# Shaping a nanobody loop against an AlpA family protein

A tyrosine on one of the target's helices sits amid small, nonpolar and charged neighbours, offering both a ring to lean against and a hydroxyl for hydrogen bonding. The target is an AlpA family phage regulatory protein from Alteromonas, and the binder is a nanobody. Nothing here is measured in a lab: every structure and outcome is a computer prediction.

Target sequence: MTHIPHLKILRKSEVAETLGISLSGVREKTVHGLLPPFISLGPKKIGYLSHEIQAVISALSVGQGDEEIRKLISELVGKRKQYSEAITQSLFRPVGAEL

Starting nanobody: QVQLVESGGGLVQAGGSLRLSCAASRRLSSLNVVAWFRQAPGKEREFVAKIRWGDGSTTYGDSVKGRFTISRDKGKNTVYLQMDSLKPEDTAVYYCAAGPWFFLGIFDFDYDYWGQGTQVTVSS

Computed backbone of the complex, before any changes:
Amino acid sequence: MTHIPHLKILRKSEVAETLGISLSGVREKTVHGLLPPFISLGPKKIGYLSHEIQAVISALSVGQGDEEIRKLISELVGKRKQYSEAITQSLFRPVGAEL
Amino acid sequence: QVQLVESGGGLVQAGGSLRLSCAASRRLSSLNVVAWFRQAPGKEREFVAKIRWGDGSTTYGDSVKGRFTISRDKGKNTVYLQMDSLKPEDTAVYYCAAGPWFFLGIFDFDYDYWGQGTQVTVSS
């Protein structure tokens, strides 16, 4: 069960392979706001959320330009906290405080 | 602004079928997702199914996969939920919701527009 169950994490190399670009290309697109910000997985370890990468691929496939992609990414990032809170609440529901 | 109206709810015996409809007040863009959620008394709202308006791709909750089918009719601007092999635990108010395609789409907070709900009751 890796759902937010269903937040799958991709490594930078997997993102590069998926997009057909170099590792430095992934970094450059990320820095310029054309890929979603990576998340830290620990010291010197980063990852990307799979559904966010798929959203960008879909936007590219219909010819959306850089500004549309940046707006899309802003919306994706804005949702991250709600997903995190929903999962945390599911994992830590107090047994004795069901009210 | 989109208004959603559900219909087709009712009382049905276990093992039976029902078809729910969700009519939208405006043309849904190819970038929208429409979903069904349900809420049984005393329970949290549960994701049932979603369909991406543009390409028709679908996702189902585990409890209904194989028994329920979501579809759309672009000409009628309507989404359907065909519910087969109904069980008493499917008893709930069913809600239609619409929102952006680029979220996960399995949480109620992913959706901006909601219908009023239609009651489905499955008797043993």
């Amino acid at each position: 069960m890796t759902h937010i169950p269903h937040l799958k994490i991709l490594r930078k190399s997997e993102v590069a392979e998926t997009l057909g670009i170099s590792l430095s290309g992934v970094r450059e697109k990320t820095v310029h706001g054309l890929l979603p910000p990576f998340i830290s997985l620990g010291p010197k370890k980063i990852g990307y959320l799979s559904h966010e990468i798929q959203a960008v691929i879909s936007a590219l496939s219909v010819g959306q330009g850089d500004e549309e992609i940046r707006k899309l990414i802003s919306e994706l990032v804005g949702k991250r906290k709600q997903y995190s809170e929903a999962i945390t609440q599911s994992l830590f529901r107090p047994v004795g405080a069901e009210l | 602004q989109v208004q959603l109206v559900e219909s087709g709810g009712g009382l049905v015996q276990a093992g039976g079928s029902l078809r729910l409809s969700c009519a939208a007040s405006r043309r849904l863009s190819s970038l929208n997702v429409v979903a069904w959620f349900r809420q049984a008394p005393g329970k949290e709202r549960e994701f049932v199914a979603k369909i991406r308006w543009g390409d028709g791709s679908t996702t189902y909750g585990d409890s209904v996969k194989g028994r329920f089918t979501i579809s759309r009719d672009k000409g009628k601007n309507t989404v359907y939920l065909q519910m087969d092999s109904l069980k008493p635990e499917d008893t709930a108010v069913y809600y239609c919701a619409a929102g952006p395609w680029f979220f996960l789409g399995i949480f109620d907070f992913d959706y901006d527009y909601w219908g009023q709900g239609t009651q489905v009751t499955v008797s043993s």

Numbering runs sequentially along each chain, without an antibody scheme. The tyrosine is the target's Y83, and the nanobody initially meets the site through W101, F102, F103, L104, F107, F109 and D110, all in its CDR3 loop. Mutations are always in the binder, and each variant is built on the baseline, the best design so far.

## 1. F102S and F103Y

The binder with F102S and F103Y should bind far less avidly than the baseline. The two phenylalanines cover the target's L72, E75, L76 and K79, whereas the variant cannot be placed reliably. Losing one ring and adding a hydroxyl to the other plausibly suits the leucines poorly.

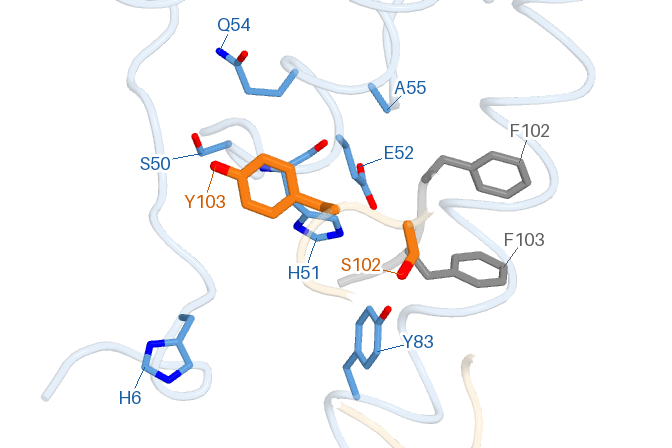
F102S and F103Y laid onto the baseline pose near target H51, A55 and Y83, with old side chains gray, new ones orange and target residues blue. In every panel, a dashed line is a polar contact in that particular model; the text counts only contacts that most of the models share.

## 2. F103Y and D110M

When F103Y and D110M are applied, contact with the target should weaken sharply. No dependable pose emerges. Methionine cannot reproduce the hydrogen bond from the binder's D110 to target Y83, though the tyrosine may also be responsible.

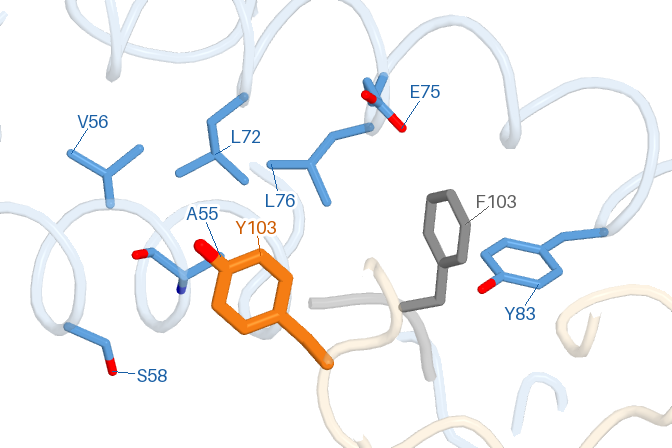
F103Y laid onto the baseline pose near target L72, E75 and L76.

## 3. L104M and F107L

Assuming the binder acquires L104M and F107L, the complex is predicted to be much less stable. Originally, L104 touches the target's H51 and Y83, and F107 its Y83 and A86. The variant's placement is uncertain, suggesting that greasiness alone is insufficient here.

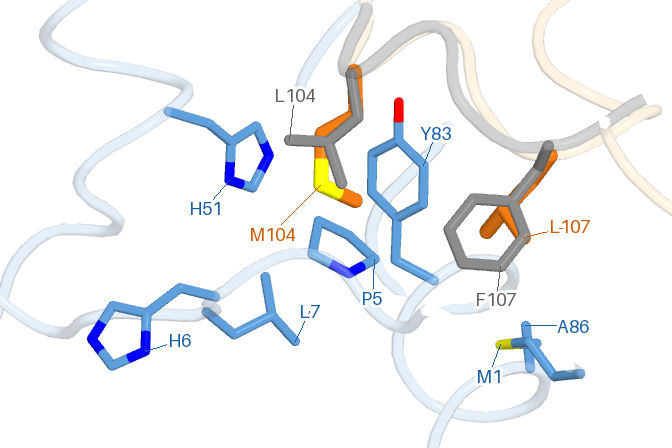
L104M and F107L with target H51, Y83 and A86.

## 4. F103V and L104P

Predicted engagement of the target by the F103V/L104P variant wanes steeply, leaving no trustworthy pose. Valine has less reach than the ring spanning target E75, L76 and K79. Proline constrains the backbone just where the binder's L104 hydrogen-bonds to target Y83.

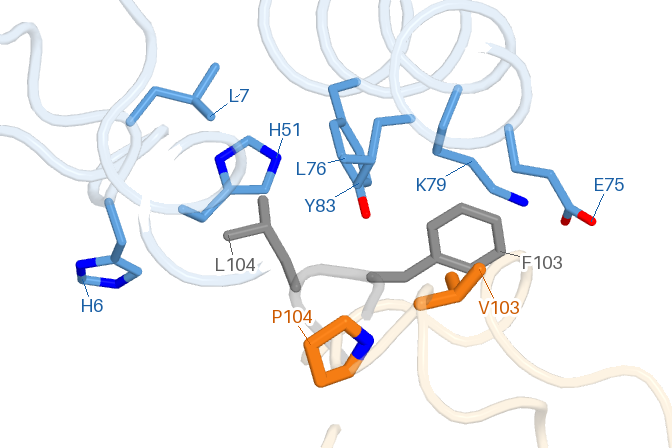
F103V and L104P laid onto the baseline pose near target H51, L76 and Y83.

## 5. F103E and F107L

The pairing of F103E and F107L is worth a look, because it severely impairs predicted binding. Its position on the target is unresolved. Glutamate would bring negative charge beside the target's L76 and acidic E75, while leucine removes a ring from beside Y83.

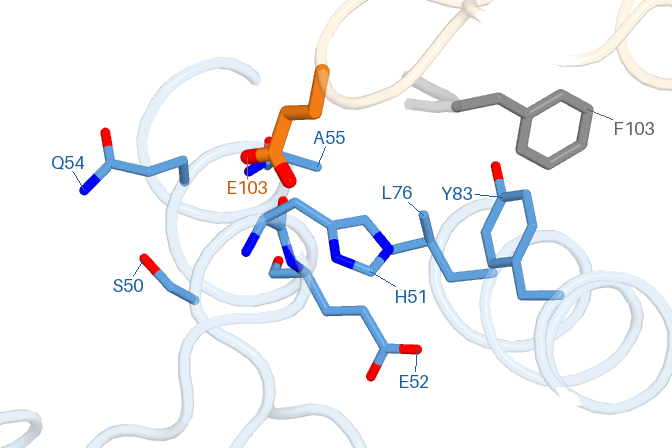
F103E laid onto the baseline pose near target H51, L76 and Y83.

## 6. L104G and F109L

The binder with L104G and F109L should bind far less avidly, and it has no reliable placement. Glycine removes the side chain touching target H51 and Y83. Leucine may cover less of the target's K79, Q82, Y83 and A86 than F109 does.

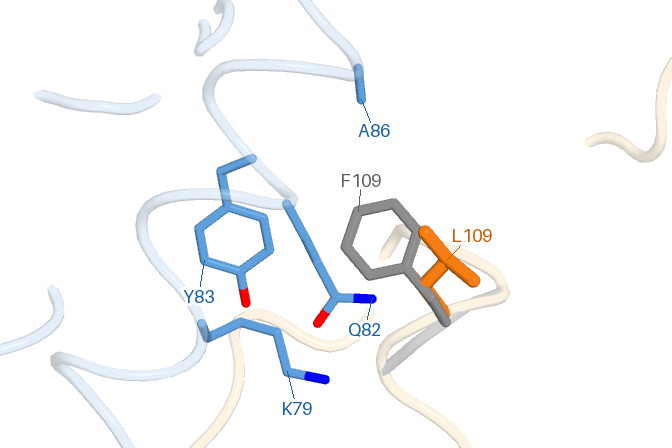
F109L laid onto the baseline pose near target K79, Q82, Y83 and A86.

## 7. V33I and W101L

When V33I and W101L are applied, predicted binding stays about the same, so the baseline stands. Position 33, in CDR1, has no consistent target contact either way. W101 rests against target A55 and S58, whereas leucine only grazes S58.

As the binder repositions, its F102 gains target S58 and A59 but loses E75, and its F109 stops resting against K79. These changes may offset one another.

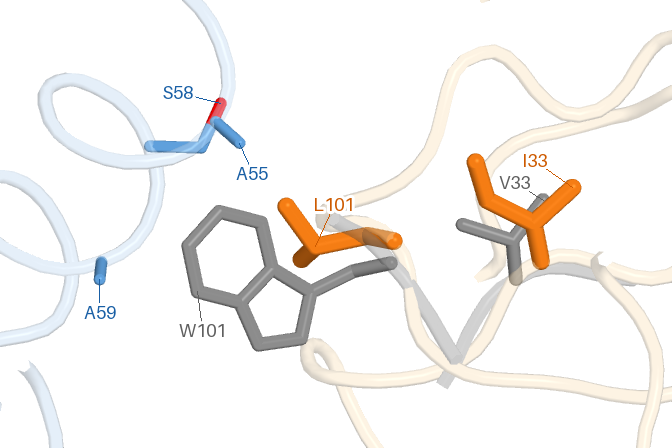
V33I and W101L with target A55, S58 and A59.

## 8. F103W and L104F

Assuming the binder acquires F103W and L104F, the complex is predicted to be more stable, and this becomes the baseline. F104 retains the leucine's contacts with target H51 and Y83, including the backbone hydrogen bond, and adds P5 and L7. The broader ring plausibly fills this patch better.

W103 keeps target L76 and K79, trading E75 for Y83. The binder's W101 now touches target Q54 and hydrogen-bonds to S58, while its F102 exchanges E75 for A55. Neither mutation can take sole credit.

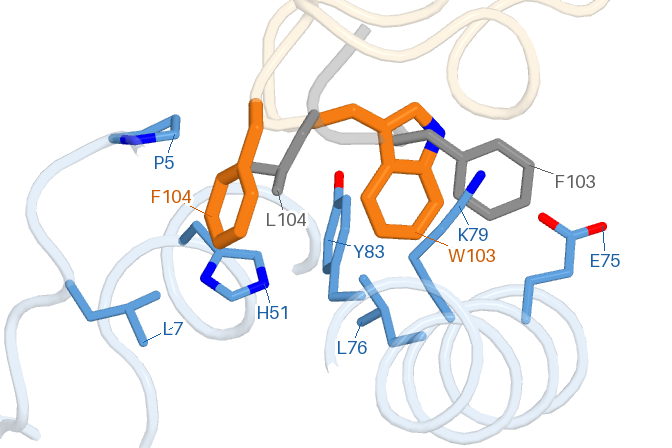
F103W and L104F with target P5, L7, H51, L76, K79 and Y83.

## 9. W101F and W103F

Predicted engagement by the W101F/W103F variant intensifies, so both mutations are carried forward. F101 gives up target Q54 and the S58 hydrogen bond, lying against S58 and V62 instead. The restored F103 leaves target Y83 and spans L72, E75, L76 and K79.

The binder's L31, in CDR1, reaches target V62, and its F102 moves from A55 to S58 and A59. Its F104 loses target L7 and the backbone bond to Y83. Better nonpolar fit may outweigh the lost hydrogen bonds.

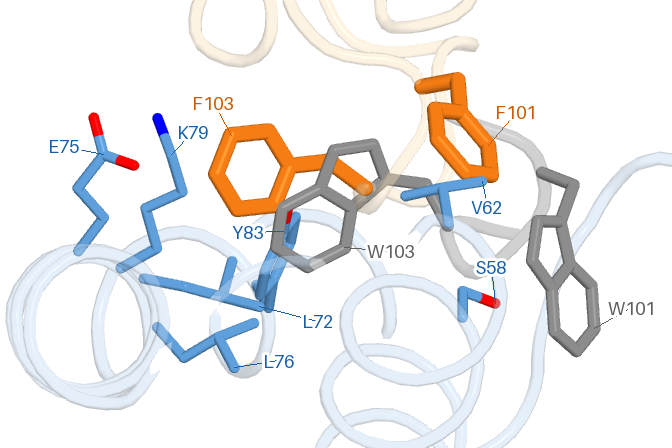
W101F and W103F with target S58, V62, L72, E75, L76 and K79.

## 10. L31N and F104L

The pairing of L31N and F104L deserves attention, because it greatly impairs predicted binding. Polar N31 drops the contact with target V62. L104 keeps target H51 and Y83, swaps P5 for L7 and regains the backbone hydrogen bond.

The binder also shifts, pulling F102 off target S58 and A59, and F103 off L72. The recovered bond apparently cannot make up for these losses.

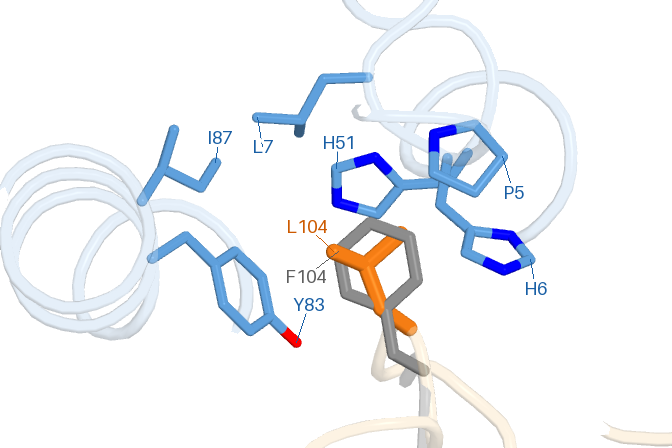
F104L with target P5, L7, H51 and Y83.

## 11. F107L and F109I

The binder with F107L and F109I should bind far less avidly than the baseline. F107 now lies against target P5, Y83 and A86, and F109 against Q82, Y83 and A86. Without them the pose is uncertain, perhaps because branched side chains cannot replace flat rings around the tyrosine.

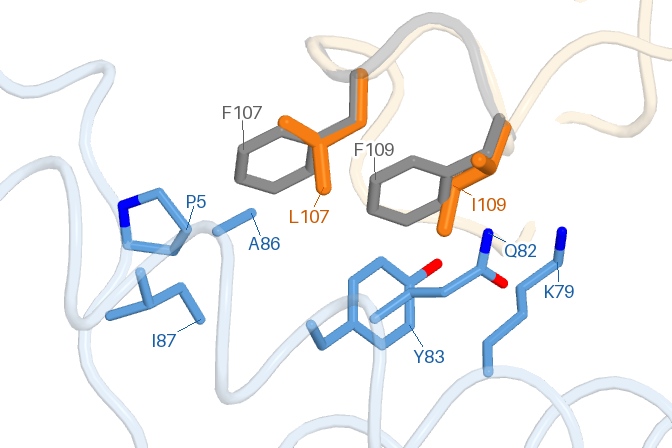
F107L and F109I laid onto the baseline pose near target P5, Q82, Y83 and A86.

## 12. F107S and D110P

When F107S and D110P are applied, contact should weaken drastically. No credible pose remains. Serine removes a ring beside target Y83 and proline removes the carboxylate that can hydrogen-bond to it, so either could matter.

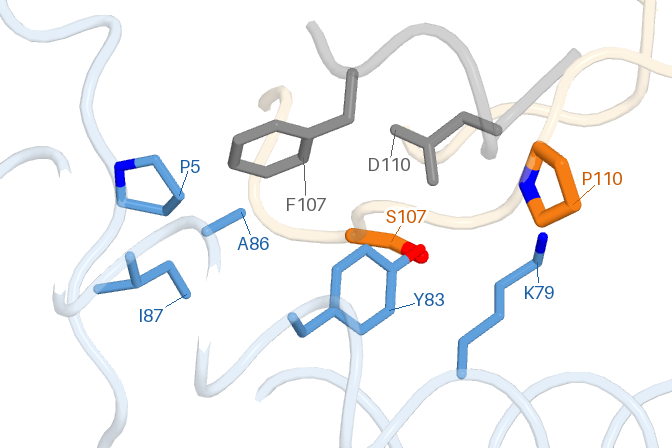
F107S and D110P laid onto the baseline pose near target P5, Y83 and A86.

## 13. F102Y and F104Y

Assuming the binder acquires F102Y and F104Y, the complex is expected to be much less stable. Y102 keeps target A59 and L72 but exchanges S58 and Q64 for A55, while Y104 retains P5, H51 and Y83. The binder's D110 stops nestling against target Y83, and its framework D62 gains a hydrogen bond to the backbone of target M1.

These modest changes do not explain so large a drop, though burying hydroxyls may be costly.

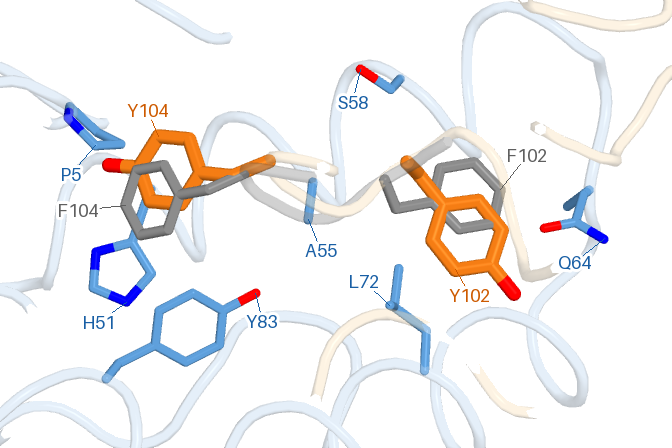
F102Y and F104Y with target P5, H51, A55, L72 and Y83.

## 14. F102I and F103V

Predicted engagement by the F102I/F103V variant falls steeply. I102 loses the ring's hold on target S58, A59, Q64 and L72, and V103 leaves the L72–K79 stretch for H51 and Y83. The binder's F101 moves from target S58 to L72 and E75. The smaller side chains seem unable to keep the loop in register.

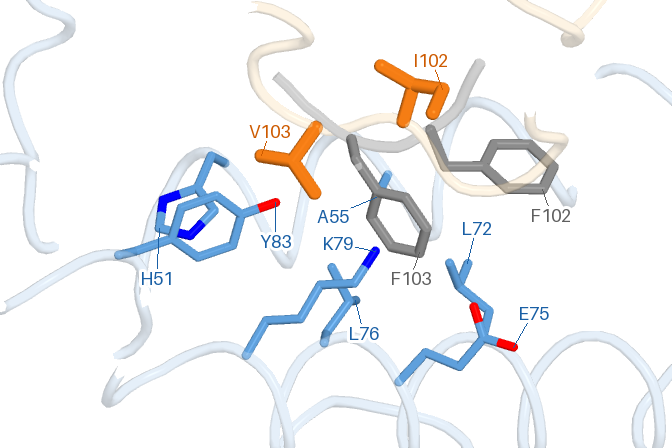
F102I and F103V with target H51, L72, E75, L76 and Y83.

## 15. I106Y and D110Y

The pairing of I106Y and D110Y merits a look, because it badly impairs predicted binding. In the baseline, I106 touches target P5 and D110 hydrogen-bonds to target Y83. The variant cannot be positioned with confidence, and the bulkier tyrosines may crowd these spots.

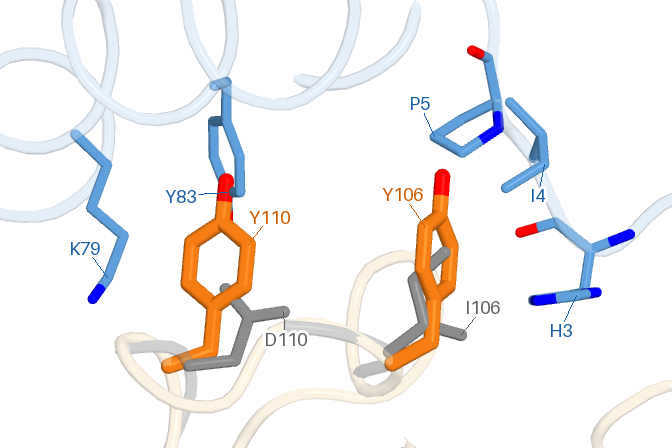
I106Y and D110Y laid onto the baseline pose near target P5 and Y83.

## 16. F101Y and F107M

The binder with F101Y and F107M should bind far less avidly, and its pose is unresolved. Tyrosine adds a polar group to the ring beside target S58 and V62. Methionine substitutes a flexible chain for the ring against target P5, Y83 and A86, which may loosen the fit.

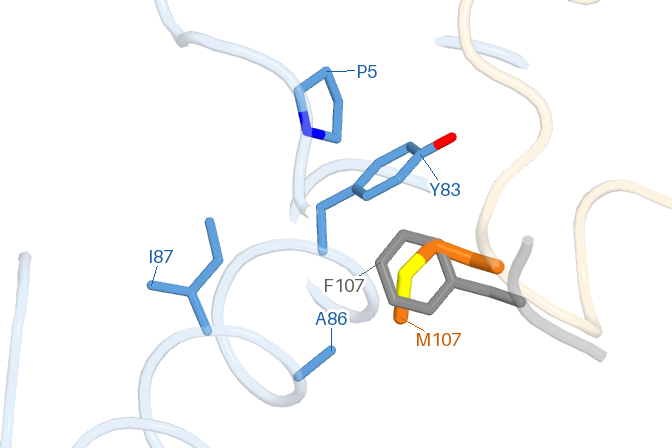
F107M with target P5, Y83 and A86.

## What this target wants

Variant 9 is the best design overall, differing from the start only by W101F and L104F. Its predicted binding is far better, although the modelled interface is only moderately confident.

Final sequence: QVQLVESGGGLVQAGGSLRLSCAASRRLSSLNVVAWFRQAPGKEREFVAKIRWGDGSTTYGDSVKGRFTISRDKGKNTVYLQMDSLKPEDTAVYYCAAGPFFFFGIFDFDYDYWGQGTQVTVSS

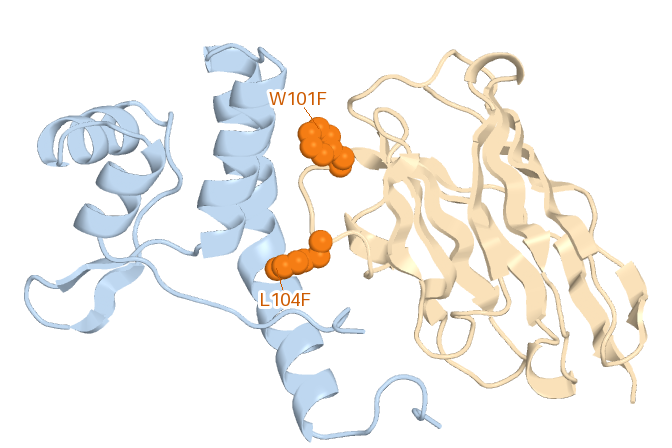
The final complex, with the target pale blue, the binder pale orange and side chains that differ from the start as orange spheres.

The predictions favor a phenylalanine-rich CDR3. The binder's F101, F102 and F103 cover the target's helical surface from S58 and V62 across to L72, L76 and K79. Its F104, F107 and F109 surround target Y83, with D110 hydrogen-bonding to that tyrosine and F109 making a backbone hydrogen bond to K79. At the edges, the nonpolar L31 and I106 meet target V62 and P5.

Position 101 appears fairly tolerant, and tryptophan is workable at 103. Otherwise, the predictions argue against shrinking the rings, adding hydroxyls or charge to them, putting proline at 104 or 110, or replacing D110. Because every variant changes two residues, these preferences are inferences from pairs.